Side-chain preferences of an antibody Fv modelled against a Myroides cytidyltransferase family protein

The target is an adenylyltransferase/cytidyltransferase family protein from Myroides, and the sequence used may represent just one of its domains: MKTGITFIAFDHLHAGYISMLEEAKSQCDYLIVGLQTNPNNKKDYKVLTPKSLVERYIQLNACKYVDEIVPYITDQDLEDIMCSFNIDVRIIGEEYKGKNFTAKSYCLKKGIEIYYNKR

The site includes a largely hydrophobic patch formed by helical L53, V54 and Y57 and strand residues V70, P71 and Y72. A loop bearing I73 and T74 leads from there to an acidic helical face that presents Q76, D77, E79, D80 and S84.

The binder is an antibody Fv, and its starting sequences are: VH: EVQLQESGPSLVKPSQTLSLTCSVTGDSIDEVYRNWIRKFPGNKLEYMGYIFLFGYTLYNPSLKSRISITRDTSKNQYYLQLNSVTTEDTATYYCARSESLGTFDYWGQGTTLTVSS VL: DVLMTQTPLSLPVSLGDQASISCRSSQSLVNSDGDNLLEWYLQKPGQSPKLLIYKASNRFSGVPDRFSGSGSGTDFTLKISRVEAEDLGVYYCFQNRHRPVTFGAGTKLELK

Predicted structure:
């Protein structure tokens, strides 16, 4: 079983996000989605979201491409999640190609595939 | 002011189930990680696990088959259950809050539980 | 599991002394952002542990500036520039880089 993981922070689960999750699921048999629950925890970012955290969770859980949701608060929590599962592929947006991102070095050290999501 | 308070029995017999309650005031249990940590005789500390939003739990693998952490948001309480205890489970048990995995900013007073026949 | 080794296990001091406590981890505690995920806690007699330092060198809110943390990778140090009576107790290092998260065995800071 090939396990993939992607991390998101969204206000509304619009069709663009659903298409991104479809592409992510095409890279694995089991897709774990990390859901950032408190975007205001980032120093330089204030998030005014019109939807409750419960609503965002419900929307994500209803998406047929998502097999498991893991809530998290901080970027450090993201790294701990990466260590907590047997991950085969990390899916991240193609804008990060050639750039650093949270847990990139962990992926390289452990031989975890990095897939740059094109959609 | 955030306060956490452990409660439960001080004595449990081997093979029974340990059950403890953490009562939280001044803070909602849903918005942060709710942790259990224990200190053995000899001052060794062990992280046990957490409960977080949507009832998501994460446990120390050494306890995985025996531990259950649950919550009741209407009472603002969360709970530790540890099955099949032995004398090696004798410890002071702490509940603790964190906004990250680790970084425990508030602790309860601790409750000492002895496993003895 | 990541082994956290503290030295010394007991540190007798006089009030006003500088104190230094070492912590070594069996694996690097550096994350992808370059942060060292090492924390220091103090447990005073009859009290629960209290957070002193996070990310190796950042003092937690309300912690006096006589406490300083340093180090990187696998080697870390907590220094107390001028020991006061309220500083006595057991100091623990803690790593939250690797699962399961683990504590050191503790260093007891006590009067000579």
């Amino acid at each position: 079983m090939k396990t993939g993981i992607t991390f998101i922070a969204f206000d509304h689960l619009h069709a663009g996000y659903i298409s991104m999750l479809e592409e992510a699921k095409s890279q694995c048999d089991y897709l774990i989605v990390g859901l950032q629950t408190n975007p205001n925890n980032k120093k330089d970012y204030k998030v005014l979201t019109p939807k409750s955290l419960v609503e965002r969770y419900i929307q994500l859980n209803a998406c047929k491409y998502v097999d498991e949701i893991v809530p998290y608060i901080t970027d450090q929590d993201l790294e701990d999640i990466m260590c907590s599962f047997n991950i085969d592929v990390r899916i991240i947006g193609e804008e990060y190609k050639g750039k650093n991102f949270t847990a990139k070095s962990y992926c390289l050290k452990k031989g975890i595939e990095i897939y740059y999501n094109k959609r | 002011e955030v306060q956490l308070q452990e409660s439960g029995p001080s004595l449990v017999k081997p093979s029974q189930t340990l059950s403890l309650t953490c009562s939280v005031t001044g803070d909602s249990i849903d918005e942060v990680y709710r942790n259990w940590i224990r200190k053995f005789p000899g001052n060794k500390l062990e992280y046990m696990g957490y409960i977080f939003l949507f009832g998501y739990t994460l446990y120390n693998p050494s306890l995985k088959s025996r531990i259950s952490i649950t919550r009741d948001t209407s009472k603002n309480q969360y709970y530790l259950q540890l099955n099949s205890v032995t004398t090696e489970d004798t410890a002071t048990y702490y509940c603790a809050r964190s906004e990250s995995l680790g970084t425990f900013d508030y602790w309860g007073q601790g409750t000492t539980l002895t496993v003895s026949s | 599991d990541v082994l956290m080794t503290q030295t010394p296990l007991s540190l007798p001091v006089s009030l006003g002394d500088q104190a230094s406590i070492s912590c070594r981890s069996s694996q690097s505690l550096v994350n992808s952002d370059g942060d060292n995920l090492l924390e220091w806690y103090l447990q005073k007699p009859g009290q629960s542990p209290k957070l002193l330092i996070y990310k190796a060198s950042n003092r937690f809110s309300g912690v006096p500036d006589r406490f300083s943390g340093s180090g990187s990778g696998t080697d870390f140090t907590l220094k107390i520039s001028r020991v006061e009576a309220e500083d006595l107790g057991v100091y623990y290092c803690f790593q939250n880089r690797h699962r399961p998260v683990t504590f050191g065995a503790g260093t007891k800071l006590e009067l000579k």

Numbering is sequential along each chain. Binder residues are marked VH or VL, and unmarked residues belong to the target. Initially, CDR-H2 covers the hydrophobic patch, CDR-H1 and CDR-H3 meet D77, and the VL loops reach Q76 to S84. Each candidate is compared with the baseline, the best design so far. All structures and effects come from computational prediction and may not hold in an experiment.

The first candidate, VH S100N/L101P with VL N31L/L37I, is predicted to bind far more weakly. In the baseline, VH S100 hydrogen-bonds to T74 and D77, the VH L101 backbone bonds to D77, and VL N31 and L37 engage Q76. No reliable complex emerges for the variant. Proline and leucine remove hydrogen-bond donors, a plausible cost, but the four substitutions cannot be separated.

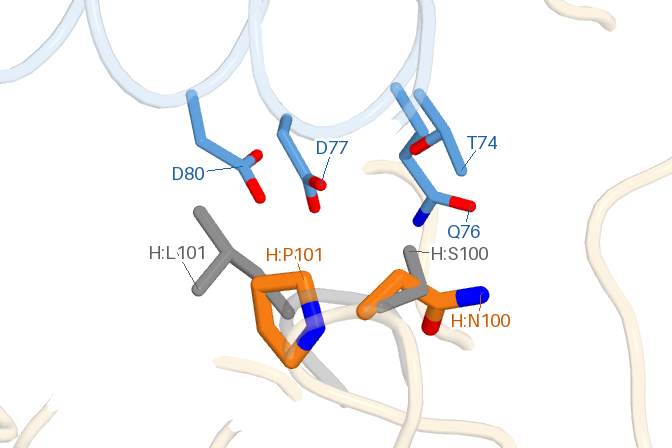
VH L101P and S100N are shown near T74, Q76, D77 and D80, with old side chains in gray, new ones in orange and target residues in blue. These views use one predicted model apiece and draw its polar contacts as dashes; a bond that most other predictions lack is treated as absent in the text.

With VH L58P alone, predicted affinity falls. The leucine only grazes S84, so little direct contact is at stake, yet the variant's placement becomes uncertain. Proline may distort the backbone at this end of CDR-H2.

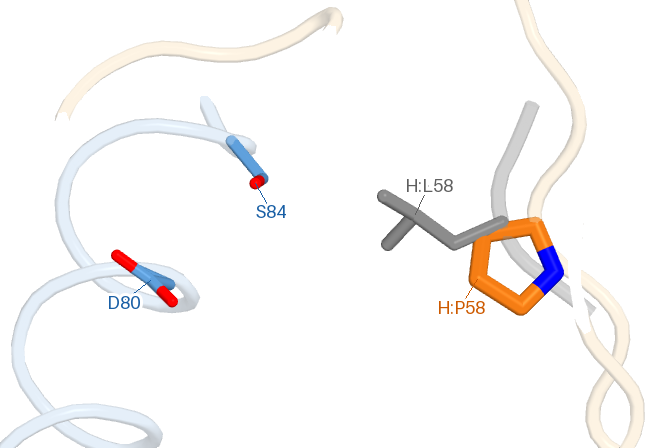
VH L58P is shown with target D80 and S84.

Combining VH F54G with VL S32Y/N96T/R99H brings a steep drop in predicted affinity. Glycine removes the ring that lies against L53, V54, Y57 and P71. The substitutions also replace VL S32, which hydrogen-bonds to E79 and the A103 backbone, and VL R99, which meets D80 and S84, while VL N96 only skims Q76. The model cannot settle on a complex, and any of several losses could be responsible.

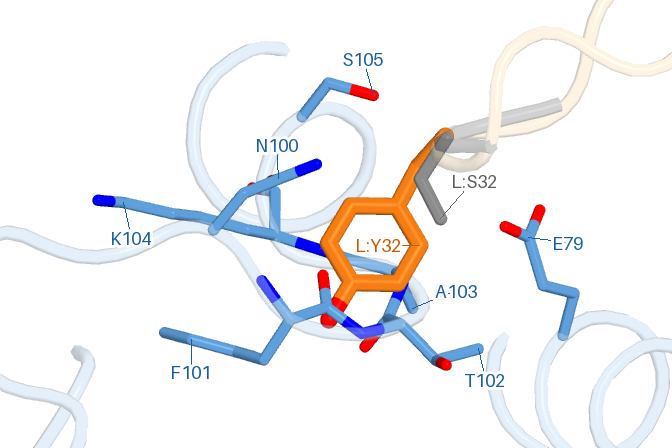
VL S32Y, overlaid on the baseline pose, is shown with target E79 and N100 to S105.

The single substitution VH L101F is predicted to weaken binding. Leucine at this CDR-H3 position rests against D77 and D80, and phenylalanine yields no dependable pose. Both are hydrophobic, so the difficulty is probably shape: a broad, rigid ring may not fit against the helix.

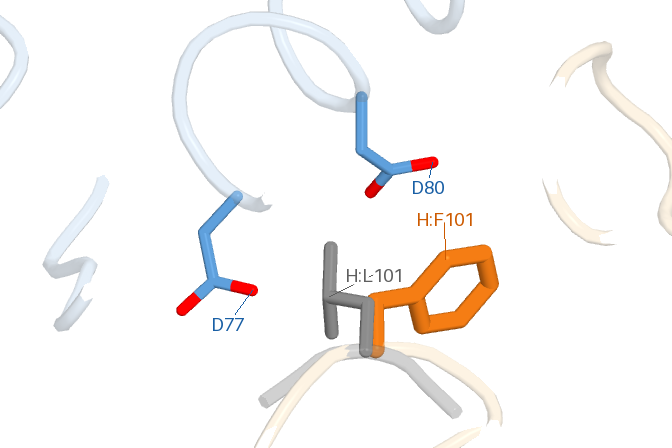
VH L101F is shown beside target D77 and D80.

Predicted affinity also falls for VH R34W/T103N with VL D33N/V101P. VL D33 lies near the like-charged D75, so neutralizing it might be expected to help, and the other three residues have no lasting contact with the target. The variant cannot be placed reliably, and the contacts do not explain why.

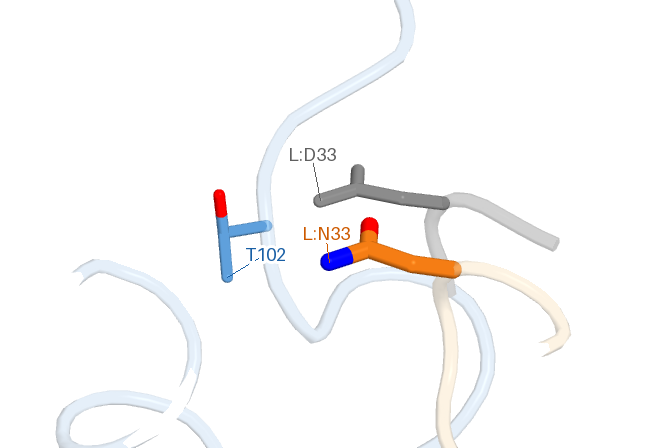
VL D33N is shown with target T102.

The candidate carrying VH Y33V/L53K and VL S32T/L37G is predicted to bind much more weakly. VH Y33 of CDR-H1 lies against I73 and D77, hydrogen-bonding to the backbone of the former and to the latter, which valine cannot reproduce. VH L53 at T37, VL S32 at E79 and VL L37 at Q76 change too. The tyrosine is a reasonable suspect, though the unresolved complex leaves the cause open.

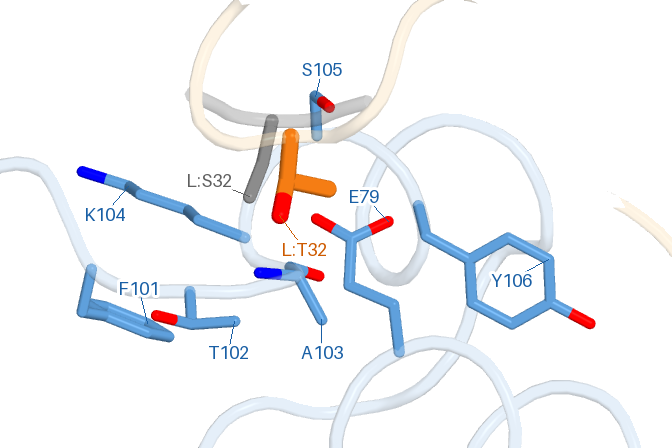
VL S32T, overlaid on the baseline pose, is shown with target E79 and F101 to Y106.

With VH G102S, predicted affinity rises, and this candidate becomes the baseline. Neither glycine nor serine at this CDR-H3 position keeps a steady contact with the target, and the differences appear elsewhere. VH Y56 gains a hydrogen bond to E68, VL K55 replaces VL N31 as a hydrogen-bond partner of Q76, and VL L37 leaves Q76. VL D33 also no longer lies close to D75. Serine may restrict the loop and thereby adjust how the Fv sits.

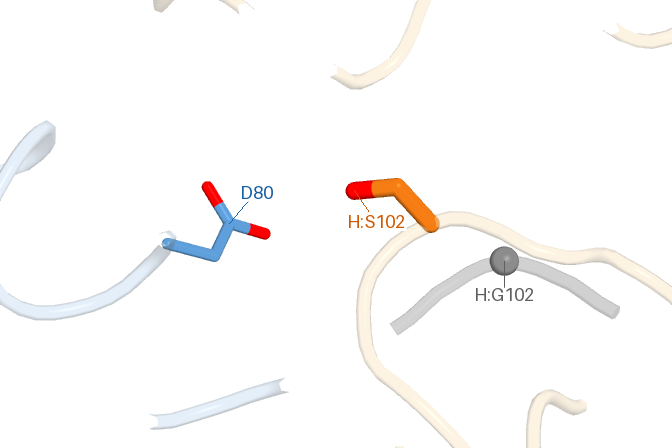
VH G102S is shown with target D80.

On this new baseline, VH Y33R/L53S/Y56F with VL R99K sharply lowers predicted affinity. The substitutions remove the VH Y33 ring from I73 and D77, shorten the side chain at T37 and delete the hydroxyl that VH Y56 offers E68. Lysine keeps the charge of VL R99 but may not match its salt bridge to D80 and hydrogen bond to S84. With no trustworthy pose, the individual costs are unknown.

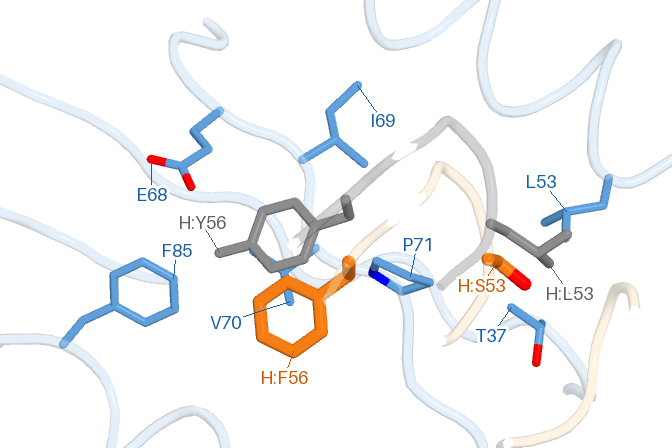
VH Y56F and L53S are shown with target T37, L53, E68 to P71 and F85.

Tested alone, VH L101P is predicted to bind far more weakly. The leucine contributes a backbone hydrogen bond to D77 as well as side-chain contact with D77 and D80. Proline has no amide hydrogen to donate and constrains the loop, which probably explains why no well-defined complex forms. This substitution could by itself account for the first candidate's result.

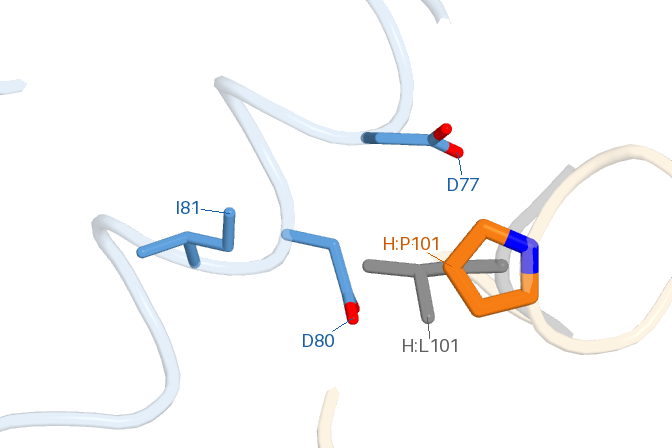
VH L101P is shown with target D77, D80 and I81.

A large fall in predicted affinity follows VH F54M. The phenylalanine nestles among L53, V54, Y57 and P71, whereas the methionine variant finds no secure placement. Hydrophobicity alone therefore seems insufficient here. The patch appears to favor a broad, flat ring, which neither methionine nor the earlier glycine supplies.

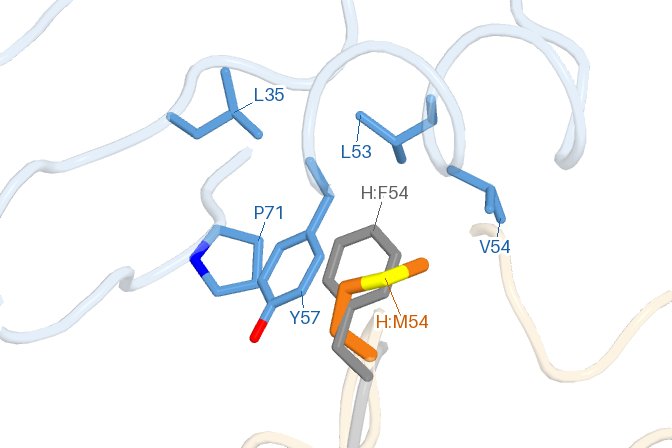
VH F54M is shown with target L35, L53, V54, Y57 and P71.

For VH Y33I/L53S/L101F with VL S32D, predicted affinity is again much lower. The set includes the phenylalanine already disfavored alone, removes the VH Y33 hydrogen bonds and trims the contact with T37. It also puts a carboxylate where VL S32 hydrogen-bonds to E79, inviting repulsion. The pose is indeterminate, and these liabilities cannot be ranked.

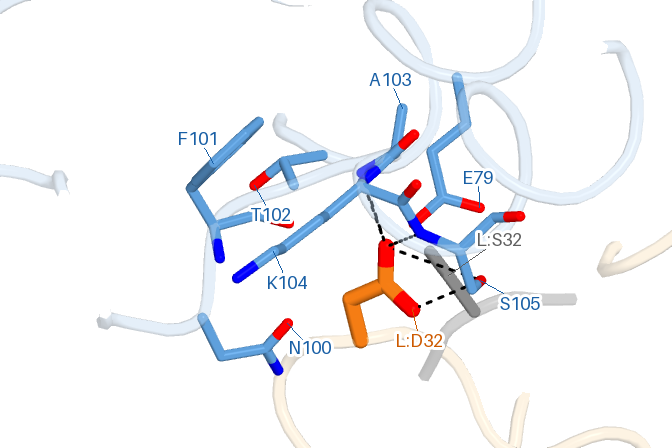
VL S32D is shown with target E79 and N100 to S105.

VL N31D makes predicted affinity fall steeply. In the current baseline this CDR-L1 asparagine only brushes E79, yet its replacement leaves the model without a convincing complex. Aspartate is almost the same size, so the likely cause is the negative charge introduced beside the acidic helix.

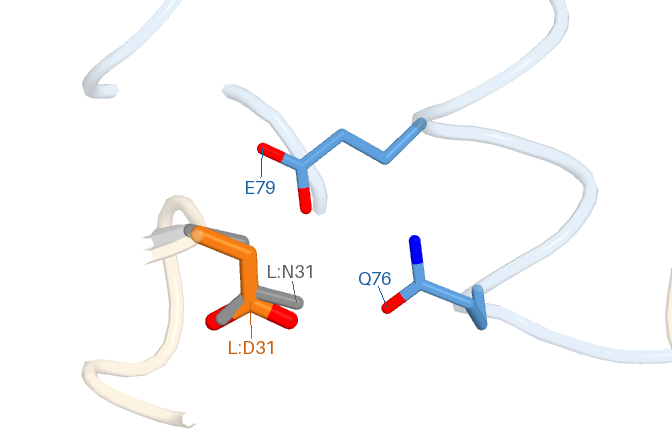
VL N31D is shown with target Q76 and E79.

The VH F52N candidate is likewise predicted to bind far more weakly. This CDR-H2 phenylalanine spans T37, P71, Y72 and I73, and no reliable pose is found without it. A small polar amide presumably cannot cover the same largely nonpolar surface.

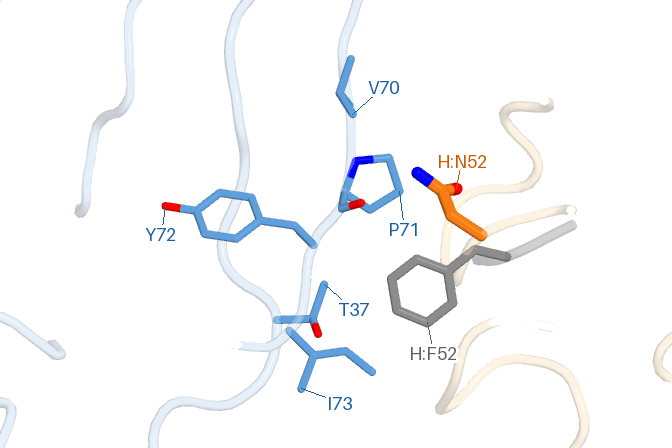
VH F52N, overlaid on the baseline pose, is shown with target T37 and V70 to I73.

With VH L58R/E99V/L101M and VL N96G, predicted affinity rises substantially, and all four substitutions pass into the baseline. Where leucine only grazed S84, VH R58 hydrogen-bonds to it and forms a salt bridge with D80. VH M101 keeps the backbone bond to D77 and the contacts with D77 and D80, and also reaches I81. Its flexible chain may fit where phenylalanine did not.

VH V99, like the glutamate before it, lies at the fringe of I73 and T74, but removes a negative charge near an acidic surface. VL G96 comes just within reach of D80. Elsewhere, VL L37 regains Q76 as VL K55 loses it, and VL R99 shifts its packing from S84 to D80. The chemistry is complementary, but the gain belongs to the set as a whole.

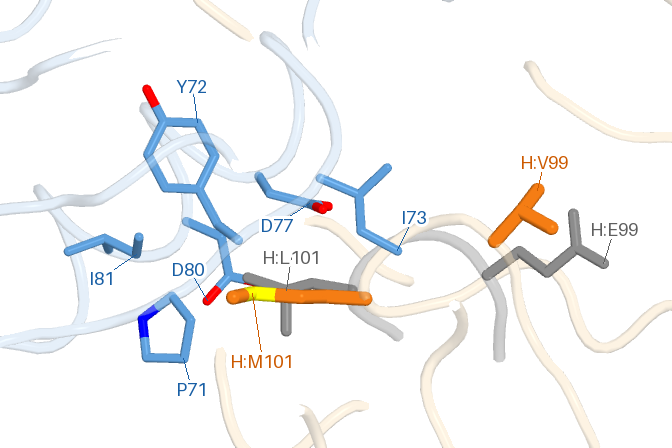
VH L101M and E99V are shown with target P71 to I73, D77, D80 and I81.

Adding VH L53K/G55D/Y56F and VL D33N gives a candidate predicted to bind more tightly, which becomes the baseline. VH K53 retains the contact with T37 and adds target L53, perhaps through its long aliphatic stem. VH F56 covers V70 and P71 as tyrosine did, so the hydroxyl appears dispensable here. VH D55 makes no steady contact, VL N33 remains at the edge of E79, and VL R99 again rests against S84. No single substitution can be credited, but VH L53K and Y56F, both present in earlier unfavorable sets, are evidently tolerated on this background.

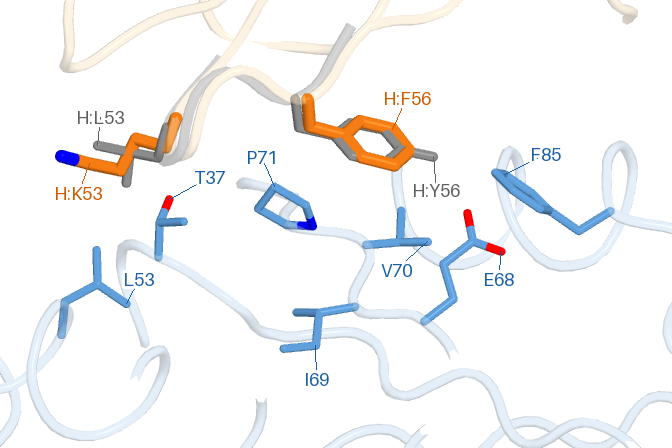
VH Y56F and L53K are shown with target T37, L53, E68 to P71 and F85.

The reversion VL N33D leaves predicted affinity essentially unchanged, and the baseline keeps asparagine. Its faint contact with E79 disappears with aspartate at no evident cost. The preceding gain therefore probably arises from the VH substitutions, and this position, unlike VL N31, appears to tolerate an acid.

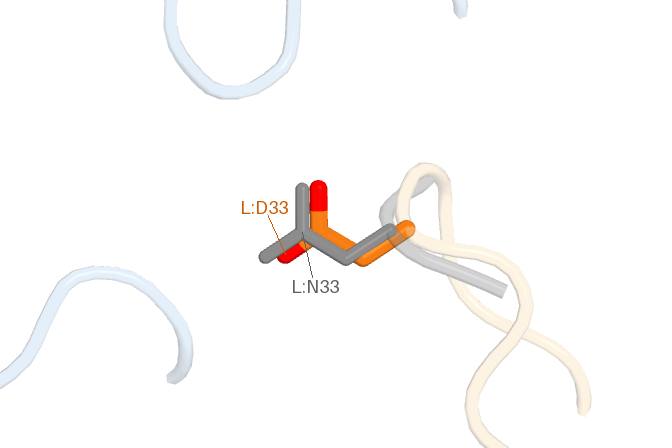
VL N33D is shown, with no target residue near enough to be drawn.

The best design overall carries VH L53K/G55D/Y56F/L58R/E99V/L101M/G102S and VL D33N/N96G. Its interface is modelled with confidence, and it is predicted to bind far more tightly than the starting Fv. Its sequences are: VH: EVQLQESGPSLVKPSQTLSLTCSVTGDSIDEVYRNWIRKFPGNKLEYMGYIFKFDFTRYNPSLKSRISITRDTSKNQYYLQLNSVTTEDTATYYCARSVSMSTFDYWGQGTTLTVSS VL: DVLMTQTPLSLPVSLGDQASISCRSSQSLVNSNGDNLLEWYLQKPGQSPKLLIYKASNRFSGVPDRFSGSGSGTDFTLKISRVEAEDLGVYYCFQGRHRPVTFGAGTKLELK

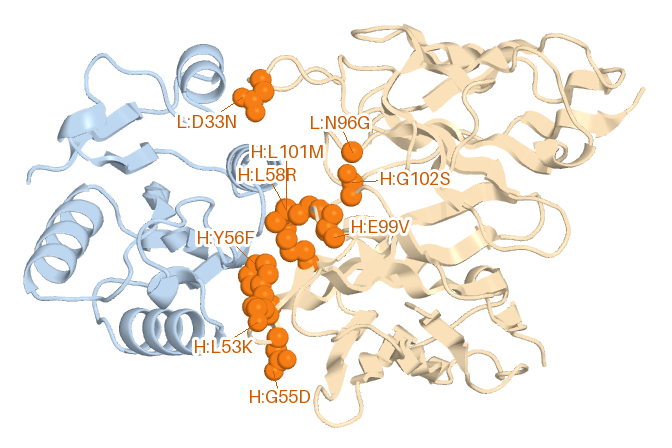
The final complex is shown with the target in pale blue, the binder in pale orange and side chains that differ from the start as orange spheres.

Taken together, the predictions favor aromatic rings over the hydrophobic patch. VH F52 covers P71 to I73 and VH F54 meets L53, V54 and Y57, each supported by a single substitution, while VH F56 lies over V70 and P71. VH Y33 links I73 to D77 and seems worth retaining, although it is never changed alone.

Along the acidic helix, the predictions favor hydrogen-bond donors and positive charge: VH R58 and VL R99 at D80 and S84, and VL R97 and VL S32 at E79. VH position 101 suits a flexible aliphatic side chain, leucine or methionine, with its backbone free to bond to D77, and serine is preferred to glycine at VH 102. The changes to avoid are proline at VH 58 or 101, phenylalanine at VH 101, loss of the ring at VH 52 or 54, and a negative charge at VL 31, beside E79.